Antibody substitutions against an OmpA-like domain

A surface crowded with charges poses a chemical problem: its polar groups are already well served by water, and a binder must compensate them for any water it displaces. The site on this OmpA-like domain-containing protein from Alphaproteobacteria mixed acidic and basic side chains with some hydrophobic ones, spread over helices and a loop. All structures and binding effects here came from computation, not measurement.

Target sequence: MPPEPVIPPAKGAVAATVAFAGQSAELSDSAKTDLDRLAKNLGDRSLRKIEIRAYAGGGDPESRKVSLARALVVRSYLIDRGVKVRIEVGSYGGDSRGGGSERVDILVPNS

Starting antibody Fv: VH: QVQLVQSGAEVKKPGASVKVSCKASGYTFTHYYMNWVRQAPGQGLEWMGLIKPYNGNTNYAQKLQGRVTMTTDTSTSTAYMELRSLRSDDTAVYYCARESASHTFDYWGQGTLVTVSS VL: DIQMTQSPSSLSASVGDRVTITCKASQNSETILGWYQQKPGKAPKRLIYSFFLLDSGVPSRFSGSGSGTEFTLTISNLQPEDFATYYCQQKDDGLYTFGQGTKLEIK

Modelled complex:
């Protein structure tokens, strides 16, 4: 059996986490409230980039499609709310690092 | 529960204007865009435009530019679509539809029939 | 000025059949595509978002597929409640476009 893909080490702190239900890529009102606050905070900083890491349970191709959809809806929402910094996107399957597998983390570089 | 409740049917003469309302409930109004879509009798869906309640910005279908105005009242969570200089081919059911972060329309109003006849 | 070409415009099928409805975009657009079902006298209902994802409560006999400019909605094991009109939808440059619709009728 091939080994599970290794998730690259984070190069920043998690500034926000958005949880998702099941096979959904929809953003809740509470998630949008958190992302609105994040977008405002990012506008107050001189950042060059942020990173989005999306996860979906399972290691199958369906899970990879779900994690990508989650990353893209979070990215699109932040852009719509005025985030202008470069947004790097990673999408991953079922490897959880203690935060649950149905989520998106937004990472801000250590400075 | 998300609901979009639209104003009642209207009968108008050519050259008049109509303003359709869409009262939203069950969610944070400024978190979503509101779209307007119409459907003439026996025809398909035609996108008219959208408004972003967060900042009031709009995008309109090219065909309707200059005749349509979309507004919101965030204190009442209500969206409005006004169509001016009505013609008989504006006879349609007009829908409001909430746009999710996926840029698809997850909840729709019940529709408002606007009939334009002399 | 993106056009969506949906085919066929109408289709007759029997309960239990498998049907496929196709949408072609005139050029590549954003990766966001939706599918909607509409029954007579009712508002449309979202079936599929983000190309493949089923909306809550949509049966698994519905599926979306495709890439580039060609996308399909497949309905397996047709049920009496599936006879309706279906629309695809995409976004391009801040503007939205629907396909012209496919009327699925009982044979």
């Amino acid at each position: 059996m091939p080994p599970e893909p290794v998730i690259p080490p984070a190069k920043g702190a998690v500034a926000a986490t958005v949880a998702f239900a099941g096979q959904s890529a929809e953003l809740s009102d509470s998630a949008k409230t958190d992302l609105d606050r994040l977008a405002k905070n990012l506008g107050d900083r001189s950042l060059r980039k942020i990173e989005i890491r999306a996860y979906a349970g399972g290691g199958d191709p369906e899970s990879r499609k779900v994690s990508l959809a989650r990353a893209l809806v979070v990215r699109s929402y932040l852009i719509d709310r005025g985030v202008k910094v470069r947004i790097e996107v990673g999408s991953y399957g079922g490897d959880s690092r203690g935060g649950g597998s149905e989520r998106v983390d937004i990472l801000v570089p250590n400075s | 529960q998300v609901q979009l409740v639209q104003s009642g049917a209207e009968v108008k003469k050519p050259g008049a204007s109509v303003k359709v309302s869409c009262k939203a409930s069950g969610y944070t109004f400024t978190h979503y865009y509101m779209n307007w879509v119409r459907q003439a009798p026996g025809q398909g869906l035609e996108w008219m435009g959208l408004i972003k309640p967060y900042n009031g910005n709009t995008n309109y279908a090219q065909k309707l530019q200059g005749r349509v105005t979309m507004t919101t009242d965030t204190s009442t969570s209500t969206a409005y679509m006004e169509l001016r200089s009505l013609r008989s081919d504006d006879t349609a059911v007009y829908y409001c539809a909430r746009e999710s972060a996926s840029h698809t329309f997850d909840y729709w109003g019940q529709g408002t029939l606007v009939t334009v006849s002399s | 000025d993106i056009q969506m070409t949906q085919s066929p415009s109408s289709l007759s099928a029997s309960v239990g059949d498998r049907v496929t409805i196709t949408c072609k975009a005139s050029q590549n657009s954003e990766t966001i595509l939706g599918w909607y079902q509409q029954k007579p006298g009712k508002a449309p209902k979202r079936l599929i978002y983000s190309f493949f994802l089923l909306d809550s409560g949509v049966p698994s006999r519905f599926s979306g597929s495709g890439s580039g400019t060609e996308f399909t909605l497949t309905i397996s094991n047709l049920q009496p409640e599936d006879f309706a009109t279906y629309y695809c939808q995409q976004k391009d440059d801040g503007l939205y476009t629907f396909g012209q619709g496919t009327k699925l009728e009982i044979k």

H: and L: mark the antibody's heavy and light chains, and residues without a prefix belong to the target. Numbering runs sequentially along each chain. Each trial was built on and compared with the working design, the best so far, which was initially the starting Fv.

Trial 1. H:A101G removed a CDR-H3 methyl group that lay against L27, while L:Y49H replaced a framework tyrosine that covered A25 and E26 and hydrogen-bonded to the A25 backbone. The variant was predicted to bind far worse. Glycine formed backbone hydrogen bonds with E26 and L27, but histidine kept only the E26 contact. The new bonds may not have repaid the lost packing and the lost link to A25.

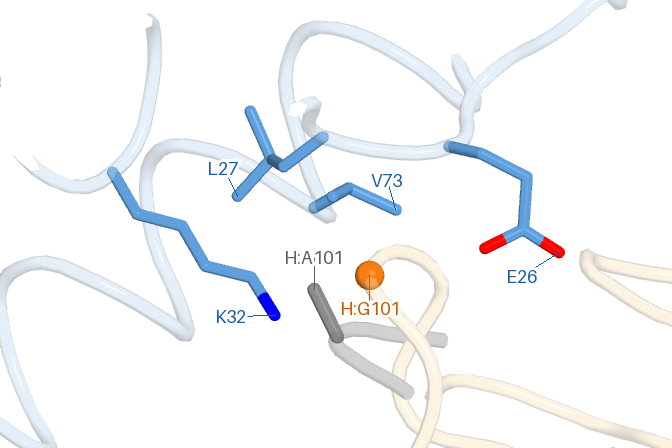
H:A101G near E26, L27, K32 and V73, with the old side chain in gray, the new in orange and target residues in blue. Here and below, any dashes link polar atoms that lie close in one sampled model; some don't hold up in repeat predictions, and the text doesn't count them.

Trial 2. H:Y54S and L:F52L removed aromatic rings that rested on R81 and K65, respectively. By the model, binding became much less likely. Serine hydrogen-bonded to R81 and leucine still met K65. Arginine and lysine offer nonpolar chains as well as charges, and rings may have covered them better.

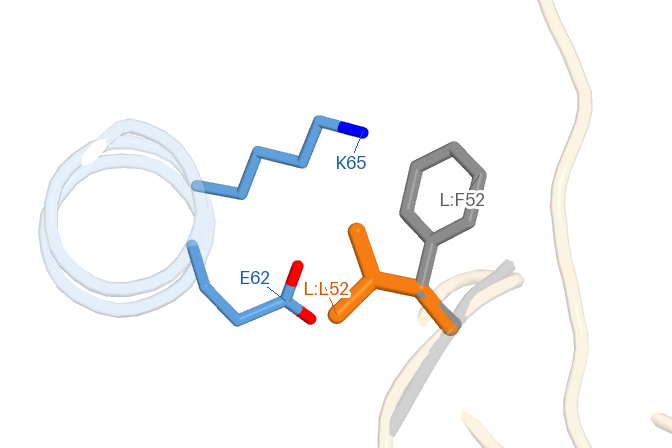
L:F52L beside E62 and K65.

Trial 3. H:H31F and H:H103F exchanged histidines for phenylalanines. H:H31 had nestled against D29, K32 and T33, hydrogen-bonding to D29 and T33 and, through a backbone bond, to K32; H:H103 had bonded to S76. Predicted binding fell sharply, and the model could not place the antibody reliably. Phenylalanine lacks the ring nitrogens that make such side-chain bonds, a plausible cost at either position.

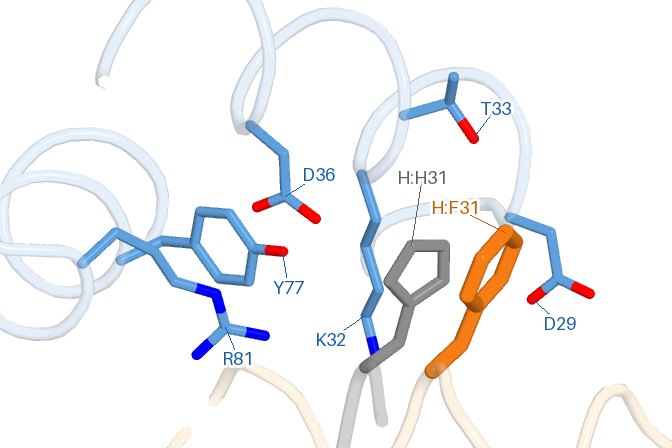
H:H31F among D29, K32, T33 and D36.

Trial 4. H:Y32G deleted a ring lying against K32, and L:Y49F removed the hydroxyl from the tyrosine bonded to the A25 backbone. This pair was predicted to bind much worse. No trustworthy arrangement of the complex emerged, so lost packing and a lost hydrogen bond remained possible explanations that could not be separated.

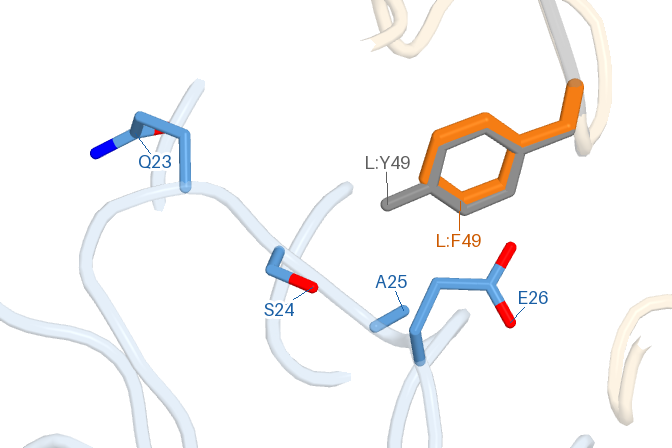
L:Y49F near A25 and E26, with the variant overlaid on the earlier design's pose.

Trial 5. H:S100K put a long, positive side chain where serine had hydrogen-bonded to E26, and L:F52W enlarged the ring against K65. The model found the variant far less likely to bind and left its position uncertain. Lysine might seem a natural partner for glutamate, but a salt bridge needs suitable geometry, and either larger residue may have crowded the interface.

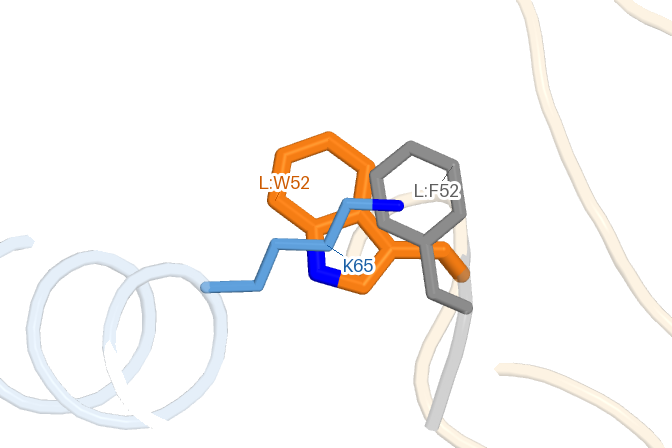
L:F52W beside K65.

Trial 6. H:Y32K replaced the tyrosine against K32, and H:S102N enlarged a serine that only grazed E26 and V73. Much worse binding was predicted, with no dependable model of the complex. Repulsion between the new lysine and K32 was conceivable, as was a cost from simply losing the ring.

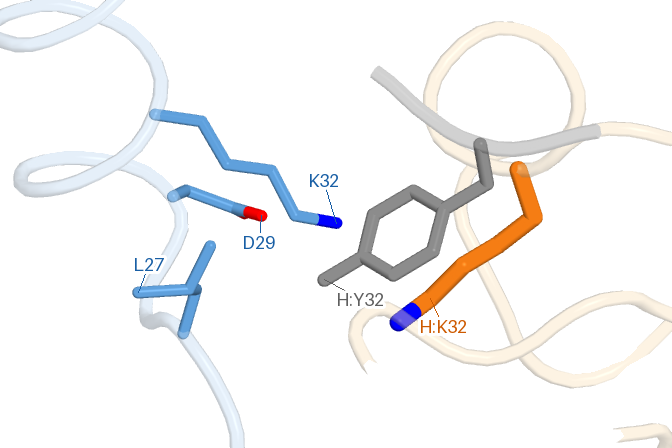
H:Y32K near L27, D29 and K32.

Trial 7. H:Y54A cut the side chain against R81 down to a methyl group, while H:S100D put an acid in place of the serine bonded to E26. The design was far less likely to bind, by the model, and its docking remained unresolved. Alanine could cover little of R81, and aspartate would be expected to repel E26.

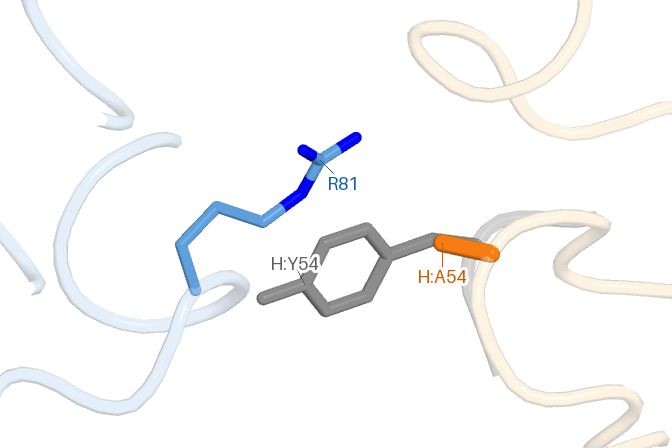
H:Y54A beside R81, with the variant overlaid on the earlier design's pose.

Trial 8. H:H103Y replaced the histidine bonded to S76, and L:S50W put a large ring where serine had just brushed A69. The variant was predicted to bind worse. Tryptophan spread over A69, L72 and V73, while tyrosine touched S76 without the hydrogen bond. Added hydrophobic contact was not enough, perhaps because that polar bond mattered more.

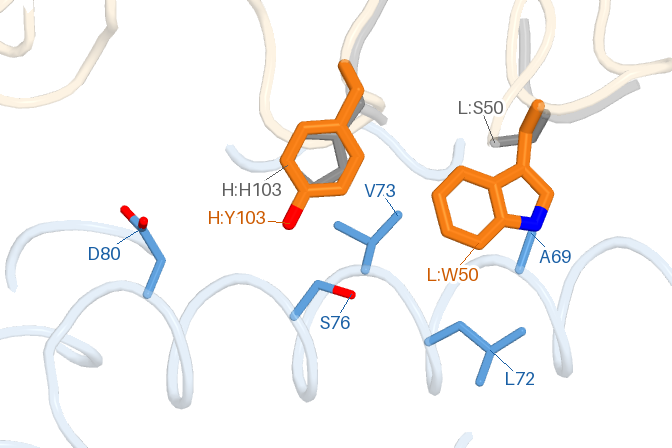
L:S50W and H:H103Y along A69, L72, V73 and S76.

Trial 9. H:H31Y enlarged the histidine bonded to D29 and T33, and H:S100T added a methyl group to the serine bonded to E26. Binding became much less likely in the model. Tyrosine kept the T33 bond but lost the one to D29, and threonine touched E26 without hydrogen bonding. Backbone bonds from H:T28 to D29 and H:T30 to R81 also disappeared. Although H:T28 and H:Y32 found new bonds to D29, CDR-H1 may have been seated less well.

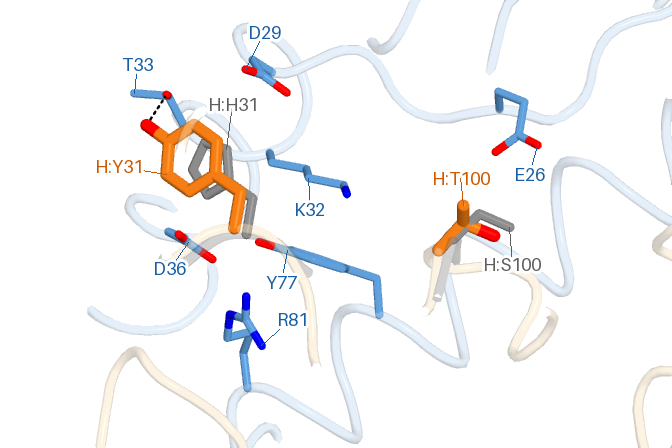
H:H31Y and H:S100T near E26, D29, K32 and T33.

Trial 10. H:H31Y, again replacing the histidine at D29 and T33, was paired with L:L53F, whose leucine had skimmed Q23, A25, V66 and A69. The prediction was for far worse binding. Phenylalanine made fuller contact with all of these and with S24. However, position H:31 again lost its D29 bond and H:T28 its backbone bond, suggesting a recurring cost of the tyrosine.

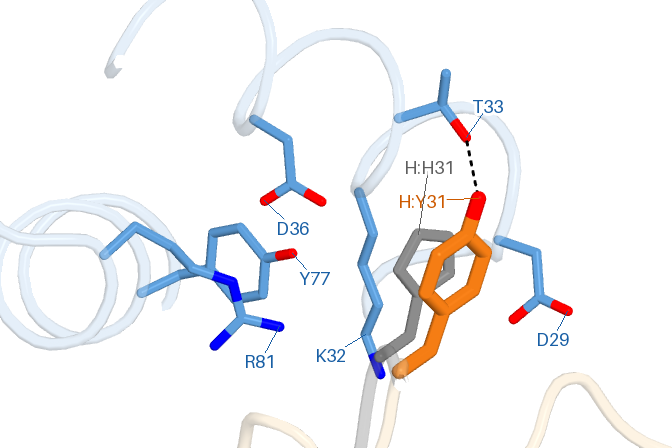
H:H31Y among D29, K32, T33 and D36.

Trial 11. H:T28V removed the hydroxyl from a residue with a backbone bond to D29, and H:A101I enlarged the alanine against L27. The model rated binding much less likely and settled on no convincing complex. Valine could in principle have kept a backbone bond, so crowding by the branched isoleucine was a reasonable but untested explanation.

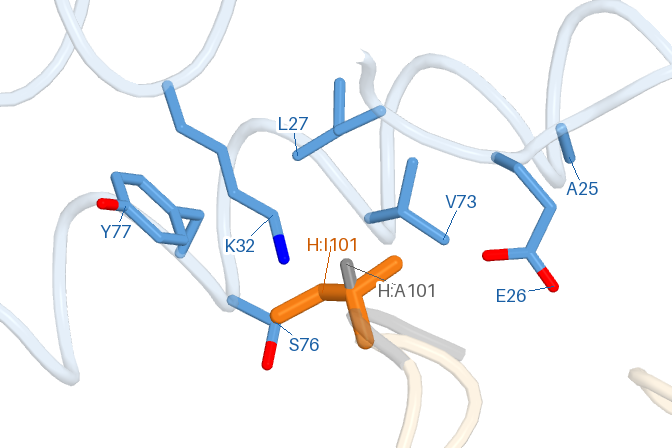
H:A101I near L27, K32, V73 and Y77.

Trial 12. H:H31K replaced the histidine bonded to D29 and T33, while H:S100N lengthened the side chain bonded to E26. Together they were predicted to bind far worse. Asparagine preserved the E26 bond, and lysine reached D36 to form a salt bridge. Yet lysine gave up the histidine's bonds to D29 and T33, and the H:T30 bond to R81 and H:Y33 bond to D80 vanished. An exposed ion pair may have been poor compensation.

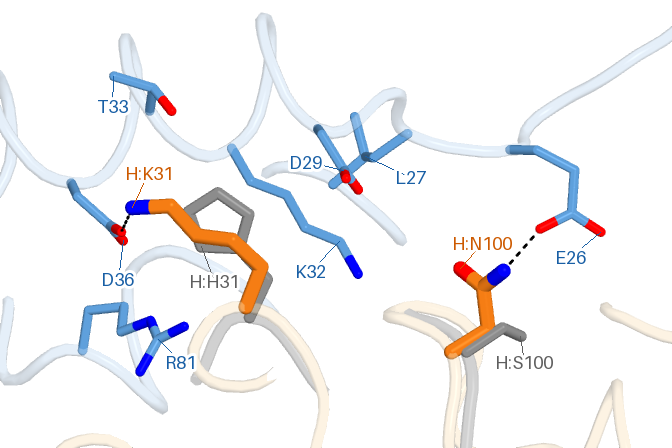
H:H31K and H:S100N near E26, K32, T33 and D36.

Trial 13. H:Y54H put a smaller ring against R81, and H:S100T replaced the serine bonded to E26. The variant was predicted to bind better and became the working design. Histidine both lay against R81 and hydrogen-bonded to it, combining what tyrosine and serine had each offered separately. Threonine touched E26 without a hydrogen bond. H:A101 shifted from L27 to Y77 and gained a backbone bond to S76, while H:Y33 lost a bond to D80. The histidine's dual role was a plausible benefit, though neither substitution was tested alone.

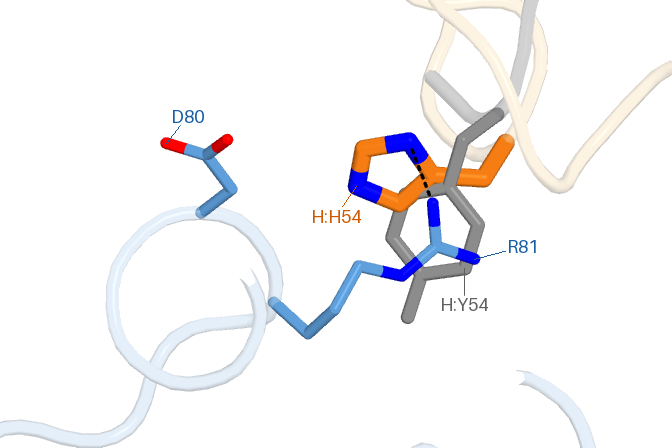
H:Y54H beside D80 and R81.

Trial 14. H:Y33N shortened a tyrosine that lay against D80 and bonded to its backbone, while L:T31L changed a residue with no lasting target contact. Binding became more likely, by the model, and both were carried forward in the working design. Asparagine hydrogen-bonded to D80, and H:K52 now met that aspartate in a salt bridge. H:A101 settled against V73 and lost its S76 bond, and H:T100 eased away from E26. Removing the ring may have admitted the lysine; L:L31 stayed clear of the target, though an indirect contribution was possible.

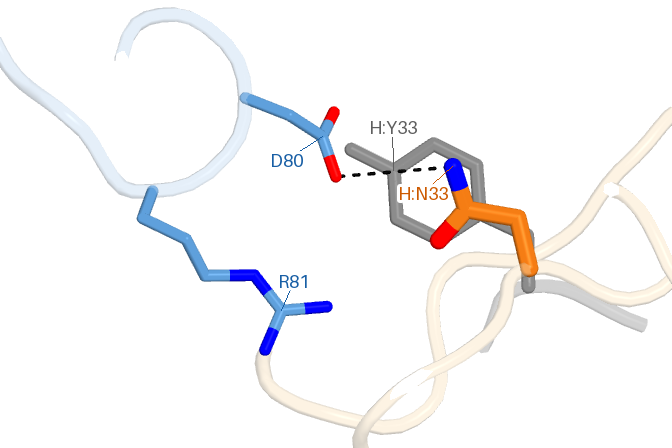
H:Y33N beside D80 and R81.

Trial 15. H:Y27R and L:S50G altered residues at the margins: the tyrosine had grazed D29, and the serine A69 and V73. Predicted binding was much worse. Neither new residue held a target contact, and H:T28 lost its backbone bond to D29, although H:Y32 and H:A101 gained hydrogen bonds. These contacts did not readily explain so large a drop; the original residues may have supported loop shape.

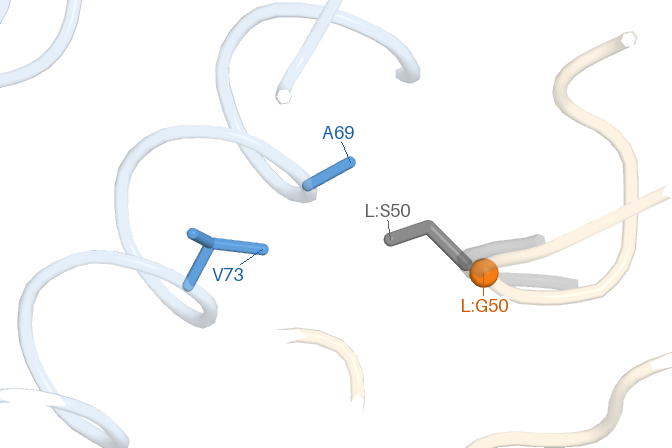
L:S50G near A69 and V73.

Trial 16. H:Y32G removed the ring against K32, and L:S50G again removed the serine near A69 and V73. This combination was less likely to bind, by the model. The glycines made almost no target contact, H:H31 lost its backbone bond to K32, and H:R98 now lay close to that lysine. The tyrosine may have helped keep these positive charges apart.

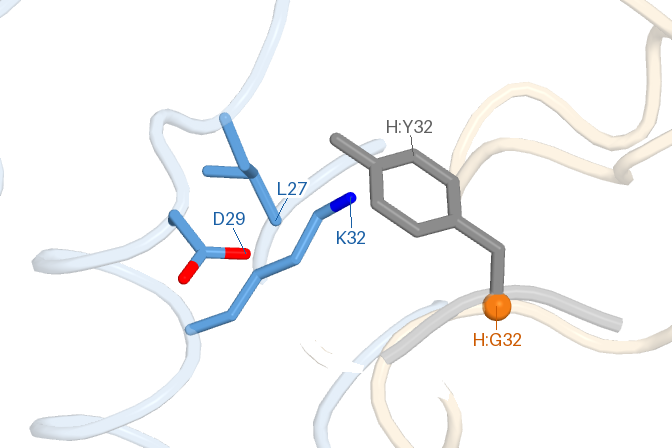
H:Y32G near L27, D29 and K32.

Trial 17. H:H31Y replaced the histidine that bonded to D29 and nestled against K32 and T33, while H:A101P replaced the alanine against V73. The model predicted worse binding. Proline touched L27, K32, V73 and Y77, and tyrosine bonded to T33. As with every modelled tyrosine at H:31, its D29 bond and the H:T28 backbone bond were missing, which may have outweighed the broader packing.

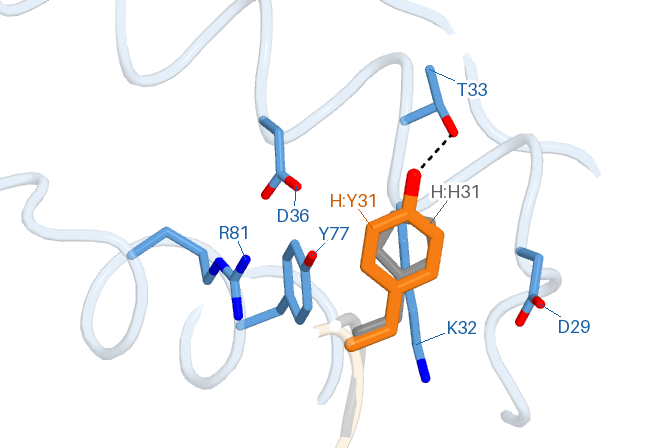
H:H31Y among D29, K32, T33 and D36.

Trial 18. H:Y32E placed an acid where tyrosine had rested on K32, and L:Y49H replaced the tyrosine covering A25 and E26. The variant was predicted to bind far worse. Glutamate formed a salt bridge with K32, but histidine scarcely reached the loop and made no bond to A25. Backbone bonds from H:T28 and H:H31 were also lost. Charge pairing apparently could not offset the loosening at both patches.

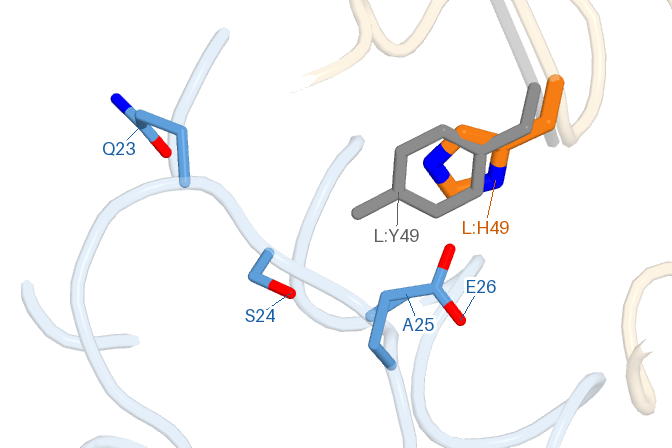
L:Y49H near Q23, S24, A25 and E26.

The best design overall came from trial 14 and carried H:Y33N, H:Y54H, H:S100T and L:T31L. It was predicted to bind far better than the starting Fv, with a confidently modelled interface.

Final design: VH: QVQLVQSGAEVKKPGASVKVSCKASGYTFTHYNMNWVRQAPGQGLEWMGLIKPHNGNTNYAQKLQGRVTMTTDTSTSTAYMELRSLRSDDTAVYYCARETASHTFDYWGQGTLVTVSS VL: DIQMTQSPSSLSASVGDRVTITCKASQNSELILGWYQQKPGKAPKRLIYSFFLLDSGVPSRFSGSGSGTEFTLTISNLQPEDFATYYCQQKDDGLYTFGQGTKLEIK

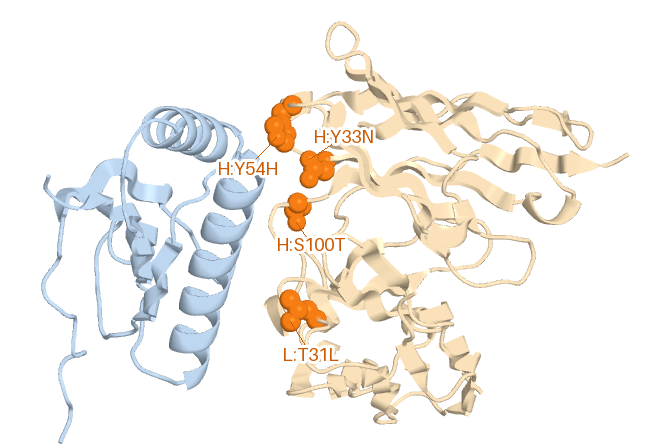
The whole final complex, with the target in pale blue, the antibody in pale orange and side chains that differ from the start as orange spheres.

Because substitutions always came in pairs, preferences at single positions remained inferences. At D80 and R81, the predictions favored compact polar partners: asparagine at H:33 and lysine at H:52 for the aspartate, and histidine at H:54 for both packing and hydrogen bonding. At D29, K32 and T33, they favored histidine at H:31 and tyrosine at H:32, with the backbone bonds of H:T28 and H:T30 intact.

Elsewhere, they favored a small alanine at H:101 against V73, histidine at H:103 for S76, and phenylalanine at L:52 against K65. The A25 and E26 loop was best served by tyrosine at L:49 and a salt bridge from L:R46, with a small, neutral residue at H:100. Acidic H:D106 and L:D55 remained near E26 and were never varied.

The predictions argued against giving up established hydrogen bonds for extra hydrophobic bulk or a new salt bridge, placing a charge at H:100, and trimming interface side chains to glycine.